User: The target is the DUF559 domain-containing protein from Lacibacter luteus.

Target sequence: MFEGANPIVFELAKELRRNMTVAEQKLWSHLKQGIGGFKFRRQHPLKNYIADFYCHKLKFVIEADGGIHNKPEVKEYDAIREQNLNEWGYEVVRFTNEQIFKDEEKVIRRIADIIDELKNKR

Starting nanobody, numbered sequentially along the chain: QVQLVESGGGLVQAGDSLRLSCAASGRTSSIMQMAWFRQAPGKEREFVAAITLSGGITYYADSVRGRFTISKDNAKNTVNLRMNSLKSEDTAIYYCAADEYVTTNFWRLKADTFYWGQGTQVTVSS

The two are predicted to dock like this:
């Protein structure tokens, strides 16, 4: 399940789970029960990265910009992270804090739509 | 509300180049990714190229890789598709699409996920 993450990243992920941002807490309140029968974990180590939310069954990562481990948006860094995760077989969606706070229902619908696509891939 | 307007289509000969543009208007600050799709007569709509507006990351279908180049003008929320070495197989209506979220491989999502333009016809005669 931890896909080659080193032990230091694993221990850091445990600490980050105690200190989620308000946006992350808002998303977690929906993801905690699962969506469409798919369970998520929070602050989950994936190799050298920590995923805000992760569904192992679908290899699906959800990222909230502005989370504790979310770095300032830098075009090249975010692009490299997304490409690496995609090359490793992960699907990634990214939401801004504004989208999470102002369009929560739409954000959750987008997550459900992605789950539907991923579960129907064969 | 987002409106997309494609331009630049037309009739060209095989081997020619053509440049398509897609201009977004309305709530353009919400757009995070843009793409080109195309649909030939009697065929299903297919992905052509995509670009992220923040990072400028580009993706291409295998059938156009090396011949087509997608680019963006962030100041105007406009994307362009430069099509070189056109073939008769490239004949299609080309559609611009926009999405409010950054999703890897977003072109695989259902069509009603996106905002769509009306399309522009590209015809490549042999």
């Amino acid at each position: 399940m931890f896909e080659g993450a080193n032990p230091i990243v694993f221990e850091l992920a445990k600490e980050l789970r105690r200190n989620m941002t308000v946006a992350e807490q808002k998303l977690w309140s929906h993801l905690k029960q699962g969506i469409g029968g798919f369970k998520f974990r929070r602050q989950h180590p994936l190799k050298n990265y920590i995923a805000d939310f992760y569904c192992h069954k679908l290899k699906f990562v959800i990222e909230a910009d502005g989370g504790i481990h979310n770095k300032p948006e830098v075009k090249e860094y975010d692009a490299i992270r997304e490409q690496n995760l995609n090359e490793w077989g992960y699907e990634v969606v990214r939401f801004t804090n504004e989208q999470i706070f102002k369009d929560e229902e739409k954000v959750i619908r987008r997550i459900a739509d992605i789950i539907d696509e991923l579960k129907n891939k064969r | 509300q987002v409106q997309l307007v494609e331009s630049g289509g037309g009739l060209v000969q095989a081997g020619d180049s053509l440049r398509l543009s897609c201009a977004a208007s309305g709530r353009t600050s919400s757009i995070m990714q843009m793409a080109w799709f195309r649909q030939a007569p009697g065929k299903e709509r297919e992905f052509v190229a995509a670009i992220t507006l923040s990072g400028g990351i580009t993706y291409y279908a295998d059938s156009v890789r090396g011949r087509f180049t997608i680019s963006k003008d962030n100041a105007k929320n406009t994307v362009n598709l430069r099509m070189n070495s056109l073939k008769s197989e490239d004949t299609a209506i080309y559609y611009c699409a926009a999405d409010e979220y950054v999703t890897t491989n977003f072109w695989r999502l259902k069509a009603d996920t996106f905002y769509w333009g009306q399309g522009t016809q590209v015809t490549v005669s042999s």

Model: All structures and effects here come from computational predictions, not measurements.

User: In the binder's CDR3, Val102 pairs backbones with the target's Arg94. What happens to predicted binding with valine 102 to histidine?

Model: It probably improves, and this becomes the parent sequence. His102 keeps the pairing, packs against the target's Arg94 and Glu82, and hydrogen-bonds to Glu82. The larger, polar ring seems to reach partners that valine cannot.

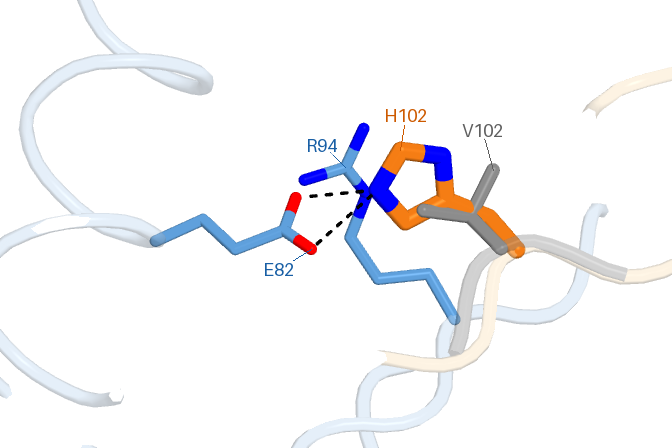
Valine 102 to histidine near Glu82 and Arg94, with the old side chain gray, the new one orange and target residues blue. Throughout, dashed lines are the polar contacts of just the one model drawn; the discussion ignores those that don't recur across predictions.

User: Is a candidate with isoleucine 57 to leucine, tyrosine 101 to glutamate and asparagine 105 to tyrosine predicted stronger or weaker? Ile57, in CDR2, touches the target's Ala79 and Gln83. In CDR3, Tyr101 lies against the target's Phe95, Gln99 and Arg110, and Asn105 hydrogen-bonds to its Glu91.

Model: Much weaker, with no reliable predicted pose. Putting a charge against Phe95 may be costly, but the mutations cannot be separated.

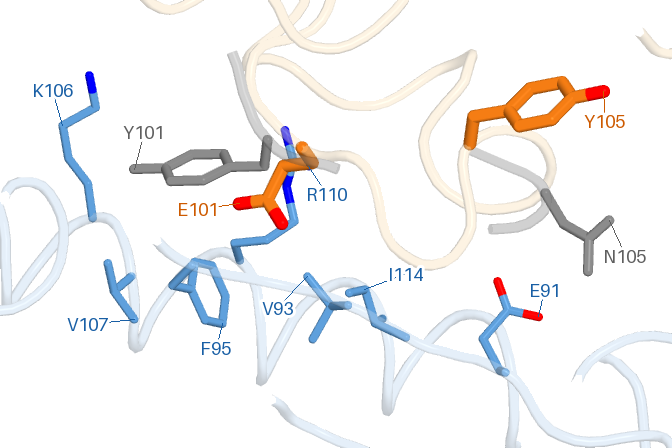
Asparagine 105 to tyrosine and tyrosine 101 to glutamate, overlaid on the parent pose near target Glu91 and Phe95.

User: CDR2's Gly55 makes no consistent contact. Is the predicted effect of glycine 55 to glutamine positive, negative or null?

Model: About null, so the parent sequence stays. Gln55 touches the target's Ala79 and hydrogen-bonds to the backbone of its Lys75, apparently to little benefit.

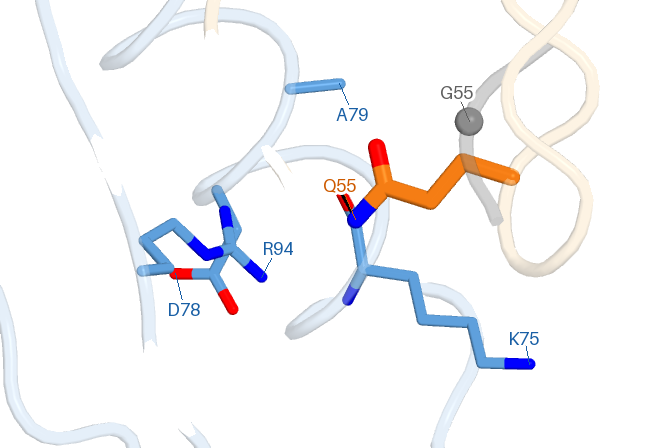
Glycine 55 to glutamine near target Lys75 and Ala79.

User: What happens with tyrosine 101 to phenylalanine, threonine 104 to glycine and asparagine 105 to serine? Tyr101 and Asn105 sit as before, while CDR3's Thr104 touches the target's Glu82 and hydrogen-bonds to its Glu91 and Val92.

Model: Binding probably improves, and all three carry forward. Phe101 keeps the tyrosine's partners and adds the target's Lys106 and Val107. Ser105 still bonds to Glu91, while Gly104 only grazes Val92. Better nonpolar packing may outweigh the lost bonds, though no single mutation can take the credit.

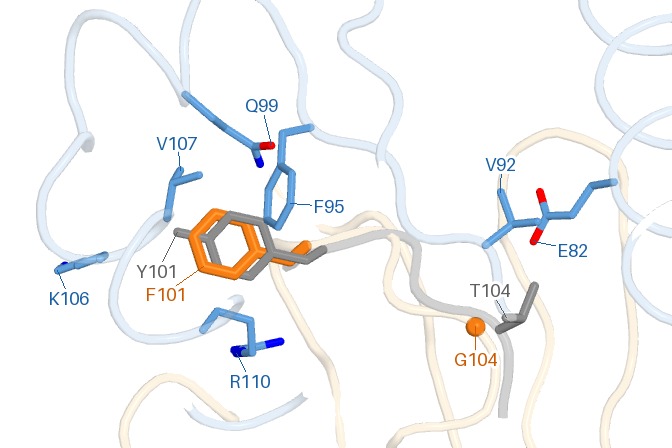
Tyrosine 101 to phenylalanine and threonine 104 to glycine near target Phe95, Val107 and Val92.

User: The binder's Ile57 now rests on the target's Ala79, Glu82 and Gln83. Is isoleucine 57 to phenylalanine predicted stronger or weaker?

Model: Much weaker. Phe57 keeps only Gln83, and the binder's Thr103 loses its packing on the target's Val93, Arg110 and Ile114. The ring may fit this helix poorly and unsettle CDR3.

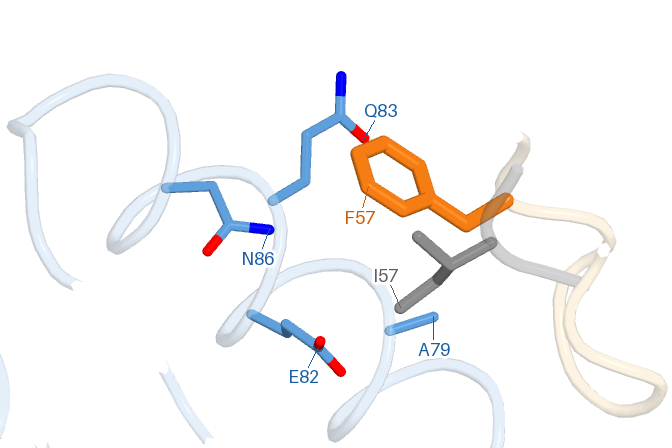
Isoleucine 57 to phenylalanine near target Ala79, Glu82 and Gln83.

User: The binder's Phe101 nestles among the target's Phe95, Gln99, Lys106, Val107 and Arg110. What is the predicted effect of phenylalanine 101 to methionine?

Model: Strongly negative. Met101 loses Gln99 and Val107, and the binder shifts. A flexible chain probably fills this site less well than a flat ring.

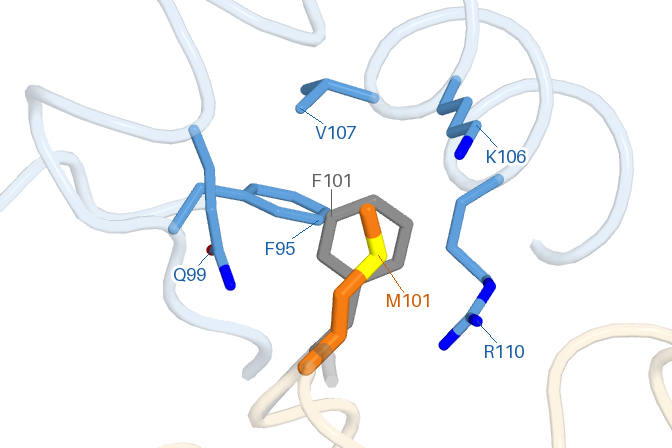
Phenylalanine 101 to methionine near target Phe95, Gln99 and Val107.

User: What happens with isoleucine 57 to threonine, at the position touching the target's Ala79, Glu82 and Gln83?

Model: Binding probably deteriorates. Thr57 holds no lasting contact, likely being too short and polar to cover that helix.

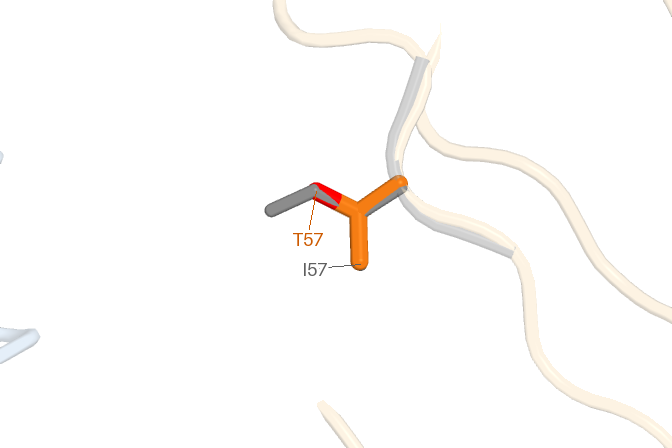
Isoleucine 57 to threonine, with the old binder overlaid on the new pose.

User: Are glycine 104 to threonine, phenylalanine 106 to proline and threonine 113 to methionine, all in CDR3, together predicted stronger or weaker? Gly104 grazes the target's Val92. Phe106 covers its Glu91, Val93, Ile114 and Leu118, and Thr113 touches its Lys106 and hydrogen-bonds to its Arg110.

Model: Much weaker, in a shifted pose. Thr104 regains its bonds to Val92 and Met113 makes a backbone bond to Arg110, but Pro106 loses touch with the target. Uncovering that hydrophobic patch or stiffening the loop could contribute.

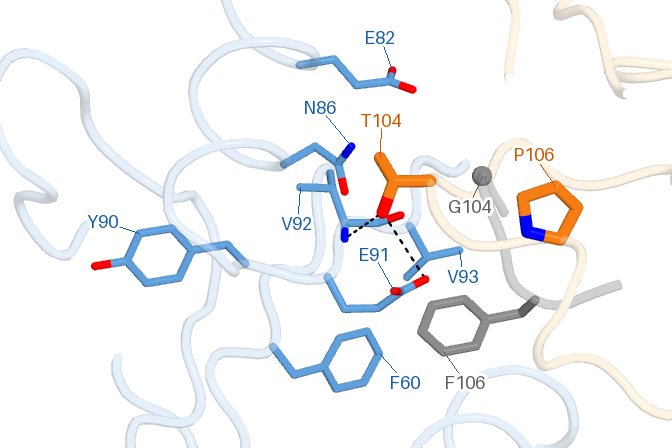
Glycine 104 to threonine and phenylalanine 106 to proline near target Glu91, Val92 and Val93.

User: What is the predicted effect of phenylalanine 101 to histidine, serine 105 to threonine and arginine 108 to isoleucine? Phe101 occupies the site by the target's Phe95, and Ser105 bonds to its Glu91. CDR3's Arg108 forms a salt bridge with the target's Glu117, near its like-charged Lys121.

Model: Strongly negative, and the model cannot place the binder confidently. A more polar ring at 101 and the missing salt bridge are both plausible causes.

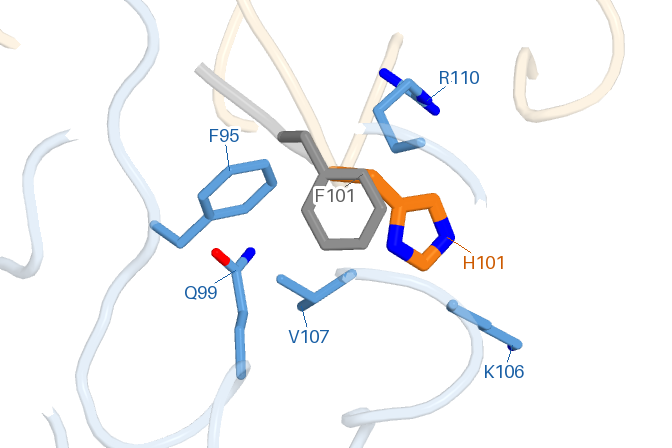
Phenylalanine 101 to histidine, overlaid on the parent pose near target Phe95 and Val107.

User: What happens with phenylalanine 101 to tyrosine, histidine 102 to phenylalanine and threonine 113 to tyrosine? The original residues respectively meet the target around Phe95, at Glu82 and Arg94, and at Lys106 and Arg110.

Model: Binding probably deteriorates sharply, with no dependable pose. Earlier designs accommodate Tyr101, so suspicion falls more on Phe102, which cannot hydrogen-bond to Glu82, or on the bulk of Tyr113.

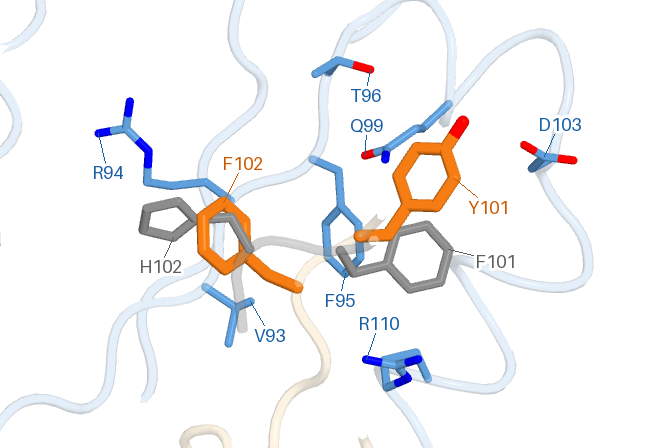
Phenylalanine 101 to tyrosine and histidine 102 to phenylalanine, overlaid on the parent pose near target Arg94 and Phe95.

User: Is a candidate with phenylalanine 101 to glutamate, histidine 102 to tryptophan and alanine 111 to aspartate predicted stronger or weaker? Phe101 and His102 contact the target's Phe95 and Arg94 respectively, and CDR3's Ala111 brushes its Arg110.

Model: Much weaker, and its placement is uncertain. Glutamate may again be ill suited to the nonpolar site, though tryptophan's size or the added aspartate could also matter.

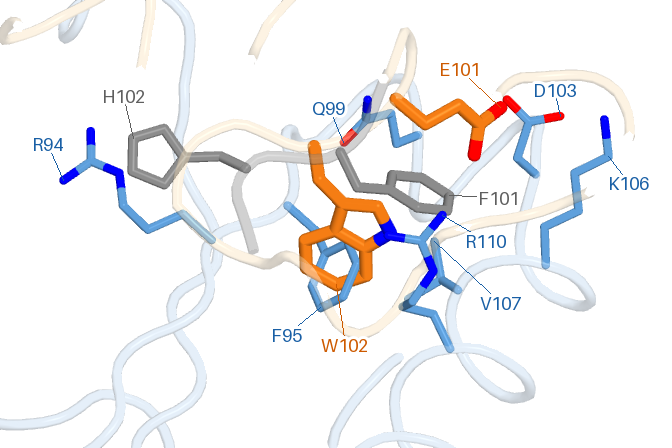
Histidine 102 to tryptophan and phenylalanine 101 to glutamate, overlaid on the parent pose near target Arg94 and Phe95.

User: In the current parent sequence, Gly55 just brushes the target's Ala79. What is the predicted effect of glycine 55 to glutamine here?

Model: Positive, and it joins the parent sequence. Gln55 packs against Ala79. The binder's Glu100 gains a salt bridge with the target's Lys106, while its Thr103 and Thr113 lose hydrogen bonds to the target's Arg110. The earlier null result suggests that the benefit depends on the CDR3 mutations adopted since, though the contacts do not show why.

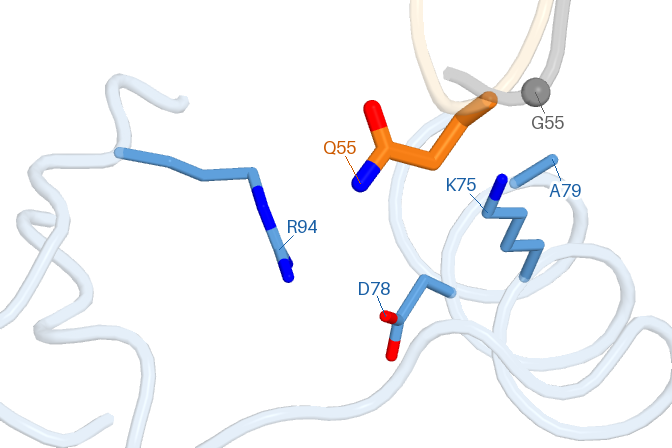
Glycine 55 to glutamine near target Asp78 and Ala79.

User: What happens with phenylalanine 101 to arginine, amid the target's Phe95, Gln99, Lys106, Val107 and Arg110?

Model: Binding probably deteriorates greatly, and no convincing pose emerges. Arginine likely sacrifices the ring's packing and brings positive charge near Lys106 and Arg110.

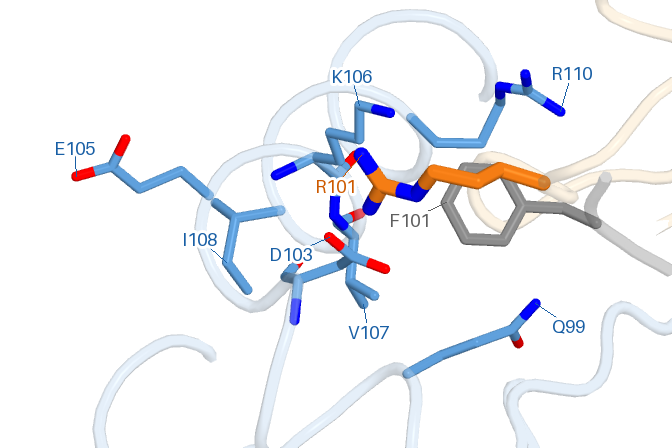
Phenylalanine 101 to arginine, overlaid on the parent pose near target Lys106, Val107 and Arg110.

User: Are glutamine 55 to lysine, tyrosine 59 to tryptophan and aspartate 99 to phenylalanine together predicted stronger or weaker? Gln55 touches the target's Ala79, CDR2's Tyr59 hydrogen-bonds to its Glu82 and Asn86, and CDR3's Asp99 forms a salt bridge with its Arg110.

Model: Much weaker, without a trustworthy pose. Losing the tyrosine hydroxyl and the aspartate's charge may remove useful polar anchors, but neither is tested alone.

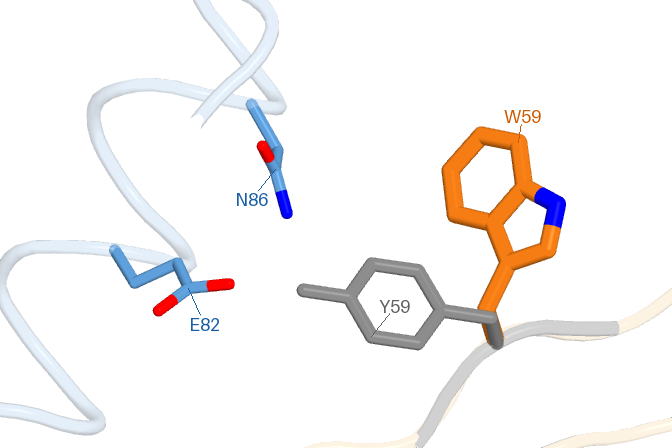
Tyrosine 59 to tryptophan, overlaid on the parent pose near target Glu82 and Asn86.

User: What is the predicted effect of isoleucine 57 to leucine, phenylalanine 101 to leucine and glycine 104 to aspartate? Ile57 rests on the target's Ala79 and Glu82, Phe101 sits by its Phe95, and Gly104 skims its Glu82 and Val92.

Model: Strongly negative, with the pose unresolved. Leucine may underfill the site at 101, and Asp104 could repel Glu82.

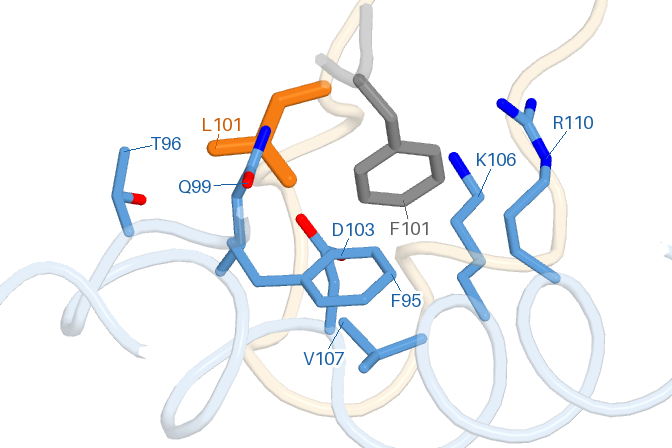
Phenylalanine 101 to leucine, overlaid on the parent pose near target Phe95 and Val107.

User: The binder's Phe106 covers the target's Glu91, Val93, Ile114, Glu117 and Leu118. What happens with phenylalanine 106 to methionine?

Model: Binding probably stays level, so the parent sequence is retained. Met106 has no persistent contact, while the binder's Thr103 regains its bond to the target's Arg110. The ring thus seems dispensable, and its loss alone may not explain the earlier candidate with proline here.

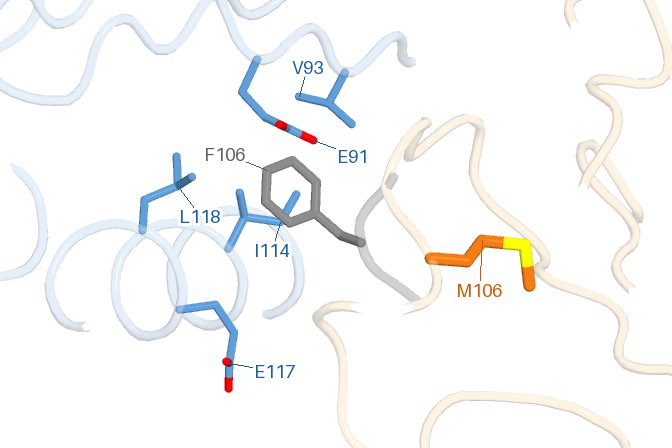
Phenylalanine 106 to methionine near target Val93, Ile114 and Leu118.

User: Which design is best overall?

Model: The parent sequence with Gln55, Phe101, His102, Gly104 and Ser105 has a confident modelled interface and is predicted to bind far better than the start.

Its sequence: QVQLVESGGGLVQAGDSLRLSCAASGRTSSIMQMAWFRQAPGKEREFVAAITLSQGITYYADSVRGRFTISKDNAKNTVNLRMNSLKSEDTAIYYCAADEFHTGSFWRLKADTFYWGQGTQVTVSS

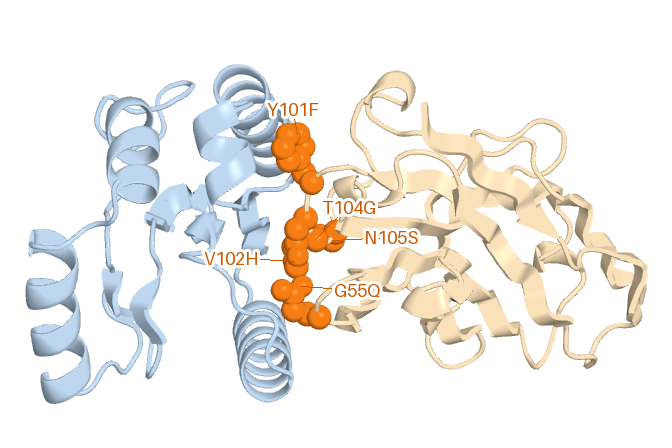
The final complex, with the target pale blue, the binder pale orange and side chains that differ from the start as orange spheres.

User: What does this target want from a binder?

Model: The predictions favor an uncharged aromatic ring at binder position 101, against the target's Phe95 and Val107, with phenylalanine in the best design. At 102 they favor histidine, which bonds to the target's Glu82 while pairing backbones with its Arg94. The target's helix around Ala79 suits isoleucine at 57 and, with the final CDR3, glutamine at 55.

Small residues are accommodated at binder positions 104 and 105, and 106 tolerates methionine. The binder's Tyr59, Asp99, Glu100 and Arg108 supply polar links to the target's Glu82, Arg110, Lys106 and Glu117 respectively, though their individual worth is untested. The predictions argue most clearly against charged or flexible side chains at 101, and against a bulky ring or a short polar residue at 57.